Interviewer: The target is the phage gp6-like head-tail connector protein from Bacillales.

Target sequence: MALSANALTSVTAVKEYLKIDATDTSQDSLFEALINASSNVIENYCNRSFIESTYTDEEYDGKETSNLILKNFPVYSVTSIKIDDVLVDSTEYKVRKDSGIVVRLNSVWPAGIMNIKVTYTAGYTAIPADVELACKHLVMFFYKMDVADFGRTFGEGIVLRPEAIPPQIRIILGPYRRVLV

Starting minibinder: SLFEEFLEFVEHANGPRGERVMGTVKDLFQLLKETEDEKIRKIIEKAIRVIMQSYLEQVAEEEEEEEHHH

Folding the sequences together gives this model.
Amino acid sequence: MALSANALTSVTAVKEYLKIDATDTSQDSLFEALINASSNVIENYCNRSFIESTYTDEEYDGKETSNLILKNFPVYSVTSIKIDDVLVDSTEYKVRKDSGIVVRLNSVWPAGIMNIKVTYTAGYTAIPADVELACKHLVMFFYKMDVADFGRTFGEGIVLRPEAIPPQIRIILGPYRRVLV
Amino acid sequence: SLFEEFLEFVEHANGPRGERVMGTVKDLFQLLKETEDEKIRKIIEKAIRVIMQSYLEQVAEEEEEEEHHH
């Protein structure tokens, strides 16, 4: 198994985190698998992709509001927006890059089903250190935890089921969650 | 069973994120088939369950938001 394109850390970084000798490659395939799983868990929880990418004609339902919330952030640039395949002049909207919210100026994004297409570049060129830490910690959670030891009271009386994401990871990831879906 | 949980997940795994998650889950099942160490098999099984559950929770959250917009 190889690391997926959306991987949020590396086998080297995970082994350092787990204090496993870099020359011990006996479990590298397992770590690749756990990194891929943990990266997807984090992206599922946050409901967004982290690695910077270009999204071409990504479709949105207009809701007769001024705010269009893009699926990925932070936004580097918006190349084009089309309503019913008709290009919208870039002077008619403004991008709140940090949140990925595109504001229609003096108007709204008209109601429709998949009627708005956005081409844009968004995400991180370097994964934030706290997100990478969350990924490494989640790999450690899978690698070291016995299912029976997990899911009791955790911290401030929170009861975690064996399939749940640990609360420390959820706290770290909070600021990275997409606000409105 | 894990396979029954997988079948439920398949019913909901749609779109680009669903396809990426499905690919990782299938890779983990393949690794599980190649693994004889029981402790490592349990680790892989846990990972499969957590990734599927996190996806289904995201889908359910999206459905709730759509209902509130109507």

Designer: All structures and binding effects here are computed, not measured, and may be mistaken.

Interviewer: What happens when the binder's tyrosine 55 changes to phenylalanine?

Designer: Predicted affinity is essentially unchanged. Either ring, on the binder's third helix, rests against the target's Asn44, so the hydroxyl seems to add little. The starting design remains the reference for comparison.

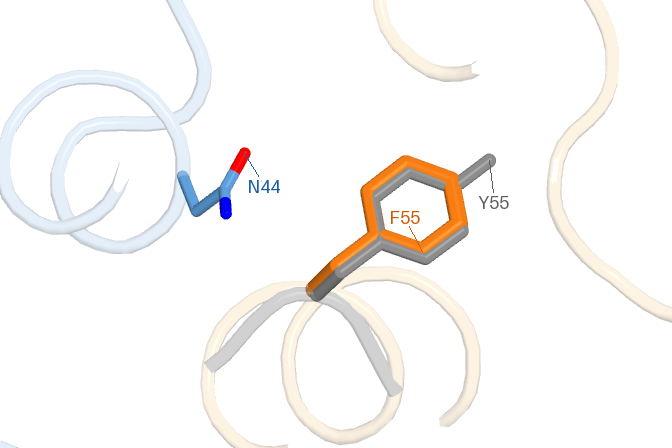
Tyrosine 55 to phenylalanine beside Asn44, with the old side chain gray, the new one orange and target residues blue. Each close-up shows one of several predicted models, with close polar atoms joined by dashes; the text follows the consensus of the predictions, so the two can differ.

Interviewer: And arginine 20 to leucine, on the binder's second helix?

Designer: That is expected to reduce affinity. Arg20 lies against the target's Asn6 and forms a salt bridge with its Glu43. Leucine keeps the first contact but has no charge for the second, which may explain the loss.

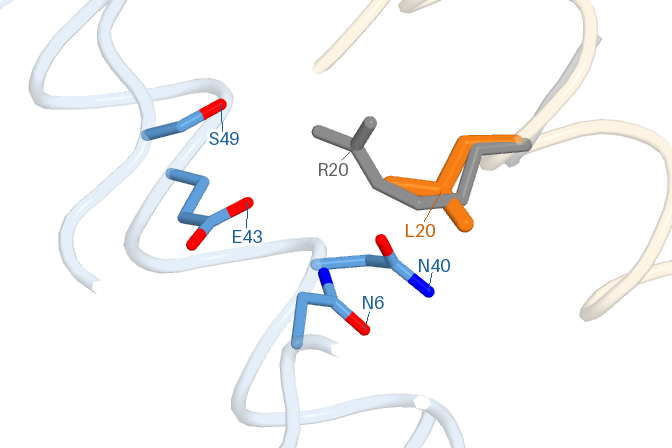
Arginine 20 to leucine, with the target's Asn6, Asn40, Glu43 and Ser49.

Interviewer: How does lysine 46 to leucine fare, on the third helix?

Designer: This design is predicted to bind better and becomes the reference. Lysine lies against the target's Phe141 and Phe142, while leucine meets Phe142, Met145 and Phe150. These are all hydrophobic, so they probably suit a nonpolar side chain better than a charged one.

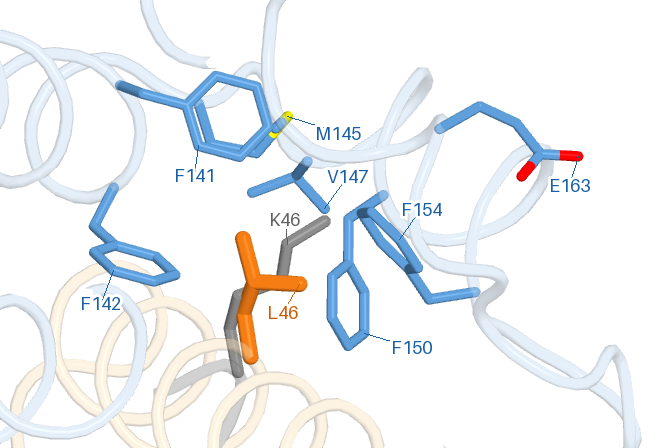
Lysine 46 to leucine, with the target's Phe141, Phe142, Met145 and Phe150.

Interviewer: What about arginine 20 to histidine?

Designer: It is expected to hurt, so Arg20 stays. Histidine touches the target's Asn6 and hydrogen-bonds to it, but the salt bridge to Glu43 disappears. A shorter, mostly neutral side chain appears to be a poor substitute, even when polar.

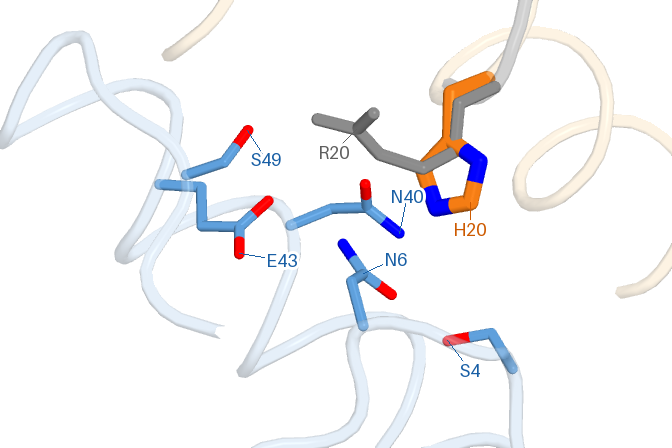
Arginine 20 to histidine, near the target's Asn6 and Glu43.

Interviewer: Suppose the binder's isoleucine 40 changes to leucine.

Designer: The design is predicted to bind worse. Ile40, on the third helix, sits against the target's Leu30, whereas leucine only grazes that residue and Gln27. The two are equally large and similarly hydrophobic, so the position of the branch likely matters.

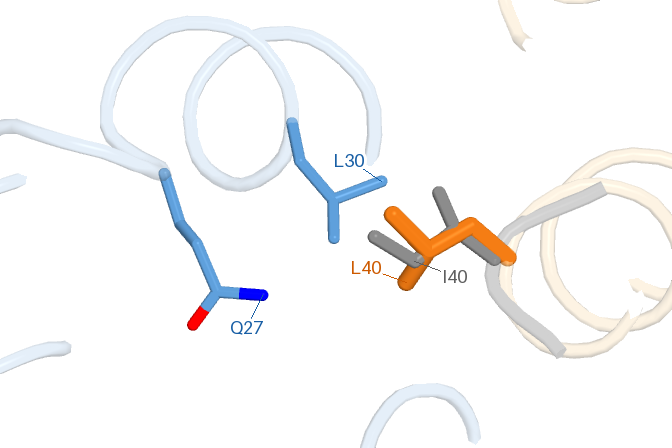
Isoleucine 40 to leucine, facing the target's Gln27 and Leu30.

Interviewer: Further along that helix, what does serine 54 to phenylalanine do?

Designer: It is expected to reduce affinity sharply. Serine fits against the target's Val41 and hydrogen-bonds to Asn44. Phenylalanine keeps Val41 and reaches Tyr45 and Ile165, but forfeits the bond. The binder's Thr24 picks up the target's Ala37, yet its Ile43 and Leu46 lose Phe142, and its Val50 loses Val41. I infer that the bulky ring disturbs how the helix sits.

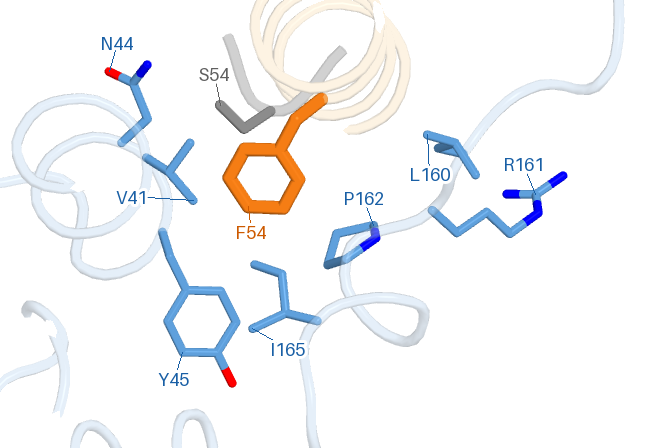
Serine 54 to phenylalanine, among the target's Val41, Asn44, Tyr45 and Ile165.

Interviewer: And serine 54 to isoleucine?

Designer: This too is predicted to bind far worse. Isoleucine meets the target's Tyr45 and Ile165 in place of Val41 and Asn44, and the binder shifts. Some new contacts form, but the binder's Ile43 leaves the target's Phe142 and Tyr143. Both replacements add bulk and remove a hydrogen bond, so either could be responsible. Ser54 stays.

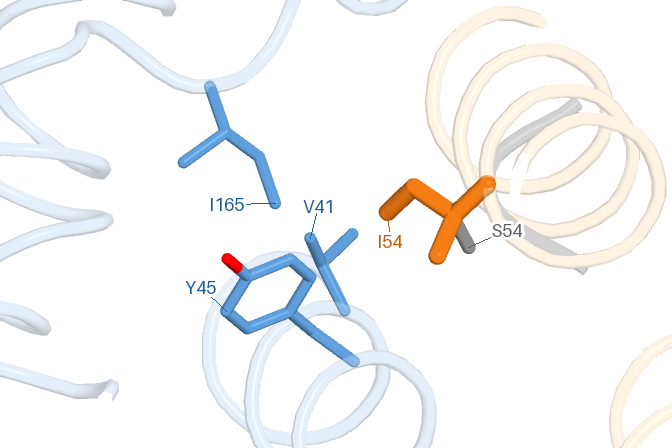
Serine 54 to isoleucine, with the old binder laid onto the new pose by the target's Val41, Tyr45 and Ile165.

Interviewer: On the binder's second helix, what comes of leucine 28 to isoleucine?

Designer: The change is expected to enhance affinity, and it joins Leu46 in the reference. Leucine touches the target's Ala33, while isoleucine covers both Ala33 and Ala37, suggesting a closer fit to these small side chains. The binder's Leu31 and Ile44 also gain the target's Ser29 and Leu30, respectively. Arg20 of the binder loses its salt bridge here, so that pairing is not the whole story.

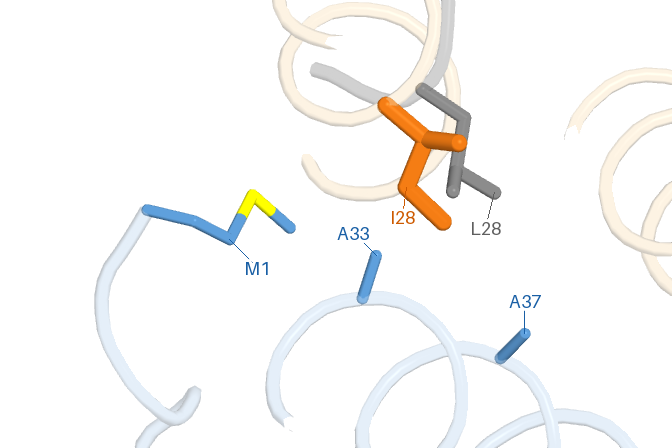
Leucine 28 to isoleucine, with the target's Met1, Ala33 and Ala37.

Interviewer: One turn along, what about leucine 31 to lysine?

Designer: Expect it to hurt a great deal. Both residues touch the target's Ser29, and lysine even adds a hydrogen bond to it. However, the binder's Ile28 loses the target's Ala33, and its Arg17 loses a bond to the backbone of the target's Glu43. A charge here may unsettle the neighboring hydrophobic packing.

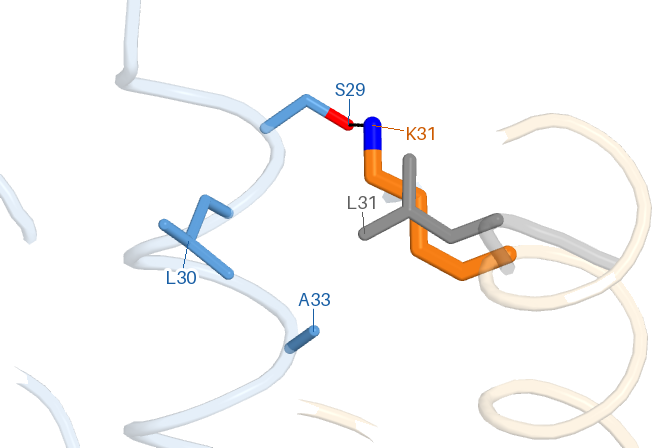
Leucine 31 to lysine, beside the target's Ser29, Leu30 and Ala33.

Interviewer: How about aspartate 27 to serine, on the same helix?

Designer: No real difference in affinity is predicted. Either residue touches the target's Met1, a contact that doesn't seem to need a negative charge. The reference keeps Asp27.

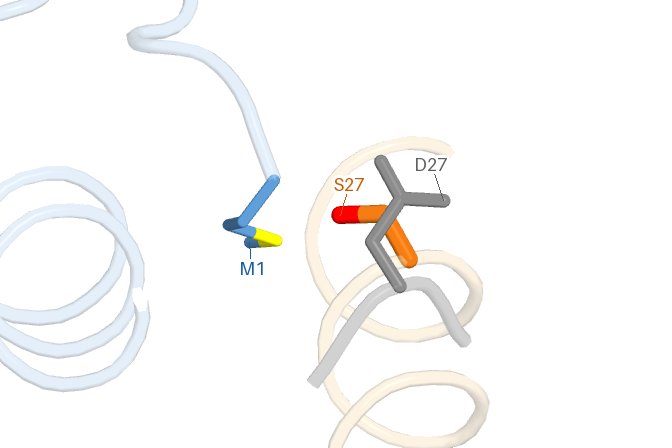
Aspartate 27 to serine, next to the target's Met1.

Interviewer: Near the end of the third helix, what does glutamate 65 to aspartate do?

Designer: The design is predicted to bind about as well, and the reference stands. Glutamate just brushes the target's Leu180 and Val181, while the shorter aspartate settles against Leu180. That and a few new contacts elsewhere bring no apparent benefit.

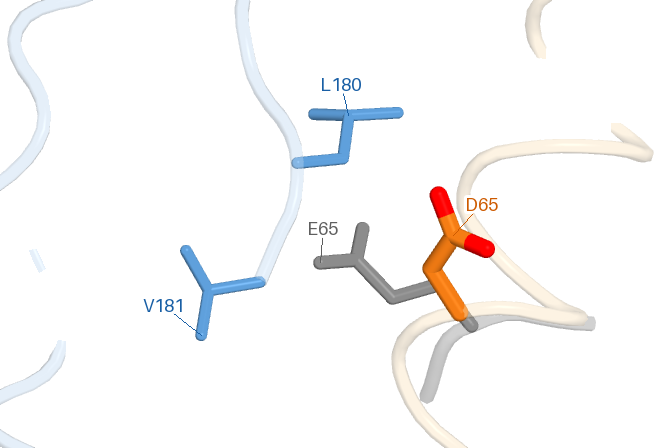
Glutamate 65 to aspartate, by the target's Leu180 and Val181.

Interviewer: What if arginine 17, on the binder's second helix, changes to tyrosine?

Designer: A large drop in affinity is expected. Arginine lies along the target's Asn47 and Arg48, hydrogen-bonding to Asn47 and the backbone of Glu43. Tyrosine trades all that for a bond to Asn44, and the binder's Ser54 loses the target's Val41. The binder's Arg20 regains its salt bridge, but the large ring may fit poorly beside this loop.

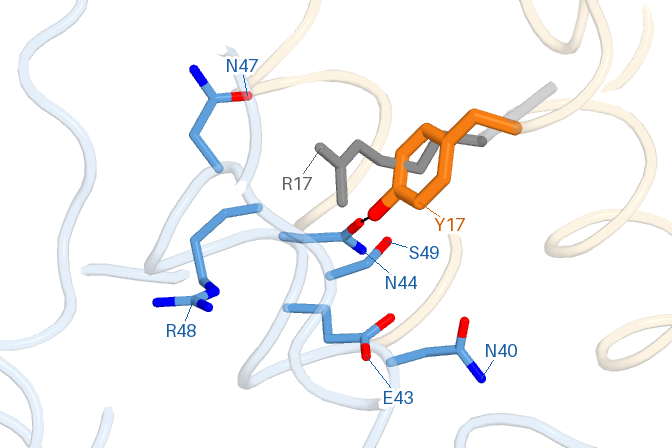
Arginine 17 to tyrosine, with the target's Glu43, Asn44, Asn47 and Arg48.

Interviewer: And the binder's glutamine 53 to glutamate?

Designer: It is expected neither to help nor to hurt, so Gln53 stays. From the third helix, glutamine scarcely reaches the target's Leu160, and glutamate rests against it more fully. The added charge finds no salt bridge, which may be why little changes.

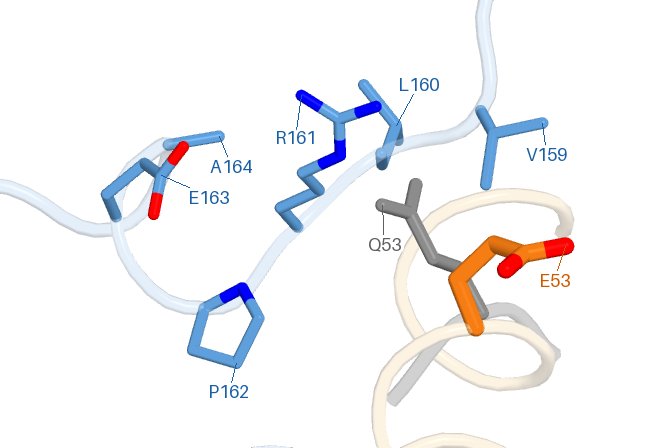
Glutamine 53 to glutamate, alongside the target's Val159 through Ala164.

Interviewer: What is the outcome for glutamate 61 to tryptophan, on that helix?

Designer: This design is predicted to bind worse. Glutamate forms a salt bridge with the target's Arg177, which tryptophan exchanges for contact with Leu180. Other contacts rearrange, with the binder's Arg17 losing the target's Glu43 and Asn47. The charge pair seems more useful than added hydrophobic surface.

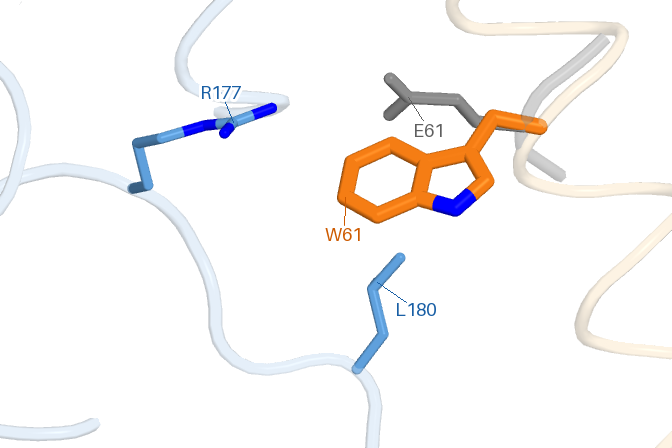
Glutamate 61 to tryptophan, with the target's Arg177 and Leu180.

Interviewer: What about isoleucine 51 to leucine, in the middle of that helix?

Designer: It is expected to help, and the reference now carries it with Ile28 and Leu46. Isoleucine touches only the target's Ala37 at this stage, while leucine spans Ala37, Asn40 and Val41. Branching farther from the backbone probably lets it cover more of the target helix. The salt bridge between the binder's Arg20 and the target's Glu43 also returns.

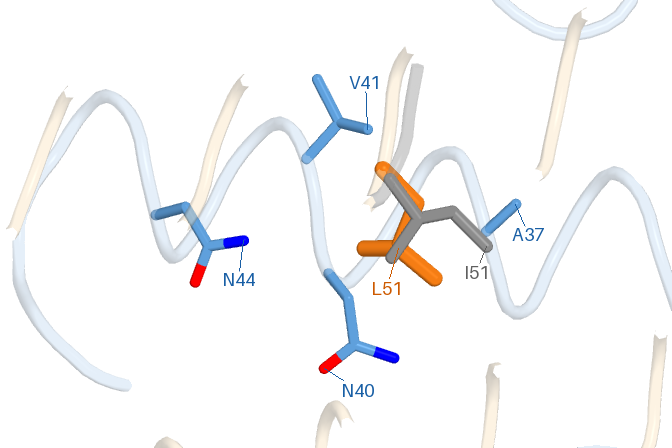
Isoleucine 51 to leucine, against the target's Ala37, Asn40, Val41 and Asn44.

Interviewer: How does the binder's arginine 17 to histidine compare?

Designer: Predicted affinity stays about level, and Arg17 is retained. In this reference, arginine only skims the target's Glu43, Asn44, Asn47 and Arg48, so there may be little to lose. Histidine bonds to Asn44, while the binder's Arg20 loses its salt bridge. Tyrosine bonds to Asn44 too, but is larger and is judged against a different reference, so the contacts don't settle why they differ.

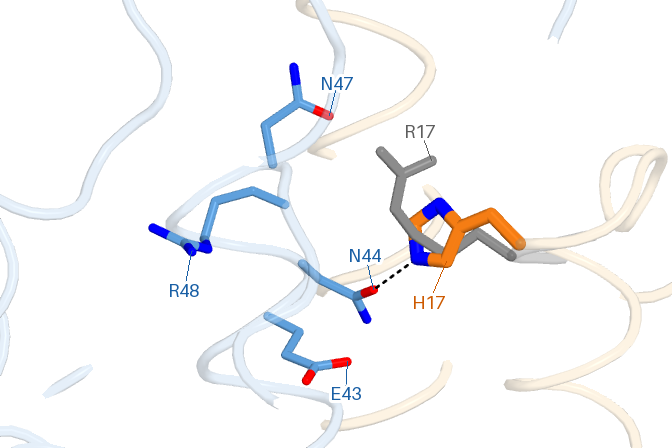
Arginine 17 to histidine, near the target's Glu43, Asn44, Asn47 and Arg48.

Interviewer: And the binder's glutamate 65 to glutamine?

Designer: That change is expected to be neutral, and Glu65 stays. Both side chains lie against the target's Leu180. Together with the aspartate result, this suggests that neither charge nor exact length matters much here.

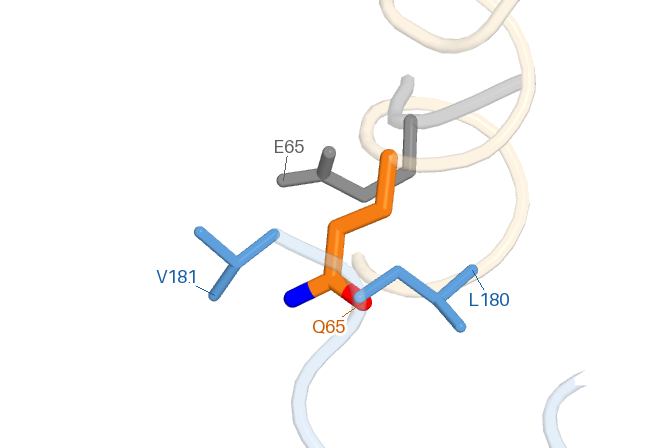
Glutamate 65 to glutamine, beside the target's Leu180 and Val181.

Interviewer: What does the binder's arginine 20 to lysine do?

Designer: The design is predicted to bind much like the reference, which keeps Arg20. Lysine preserves the contact with the target's Asn6 and the salt bridge to Glu43, and adds a hydrogen bond to Ser49. Set beside leucine and histidine, it points to a preference for a long, positive side chain.

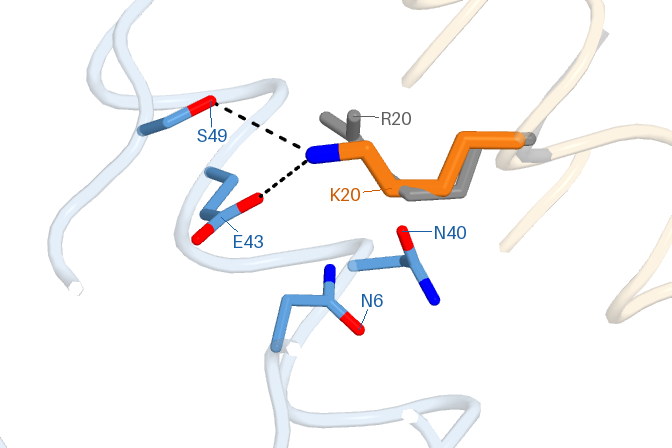
Arginine 20 to lysine, with the target's Asn6, Asn40, Glu43 and Ser49.

Interviewer: Which design is best overall?

Designer: The one combining lysine 46 to leucine, leucine 28 to isoleucine and isoleucine 51 to leucine. It is predicted to bind far better than the start, with a confidently modelled interface.

Final binder: SLFEEFLEFVEHANGPRGERVMGTVKDIFQLLKETEDEKIRKIIELAIRVLMQSYLEQVAEEEEEEEHHH

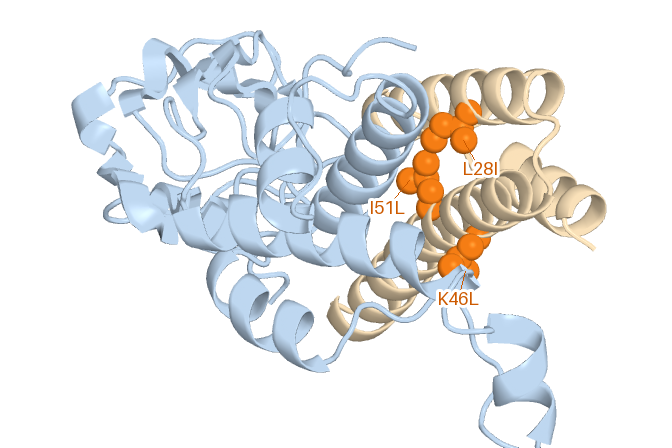
The final complex, with the target pale blue, the binder pale orange and side chains that differ from the start as orange spheres.

Interviewer: So what does this target want from a binder?

Designer: The predictions favor closely fitted hydrophobic side chains along two binder helices. That means leucine at 46 against the target's Phe142 and Met145, isoleucine at 28 over its Ala33 and Ala37, and leucine at 51 across its Ala37, Asn40 and Val41. Isoleucine at 40 and leucine at 31 suit the area around the target's Leu30 and Ser29. Shape matters, since leucine and isoleucine are not interchangeable.

Among polar residues, they favor a small serine at binder position 54 for the target's Asn44, arginine or lysine at 20 for its Glu43, and glutamate at 61 for its Arg177. Binder positions 27, 53, 55 and 65 tolerate the modest changes tried. The predictions argue against bulky hydrophobic residues at 54, lysine at 31, tyrosine at 17, and neutral replacements that break the charge pairs at 20 and 61.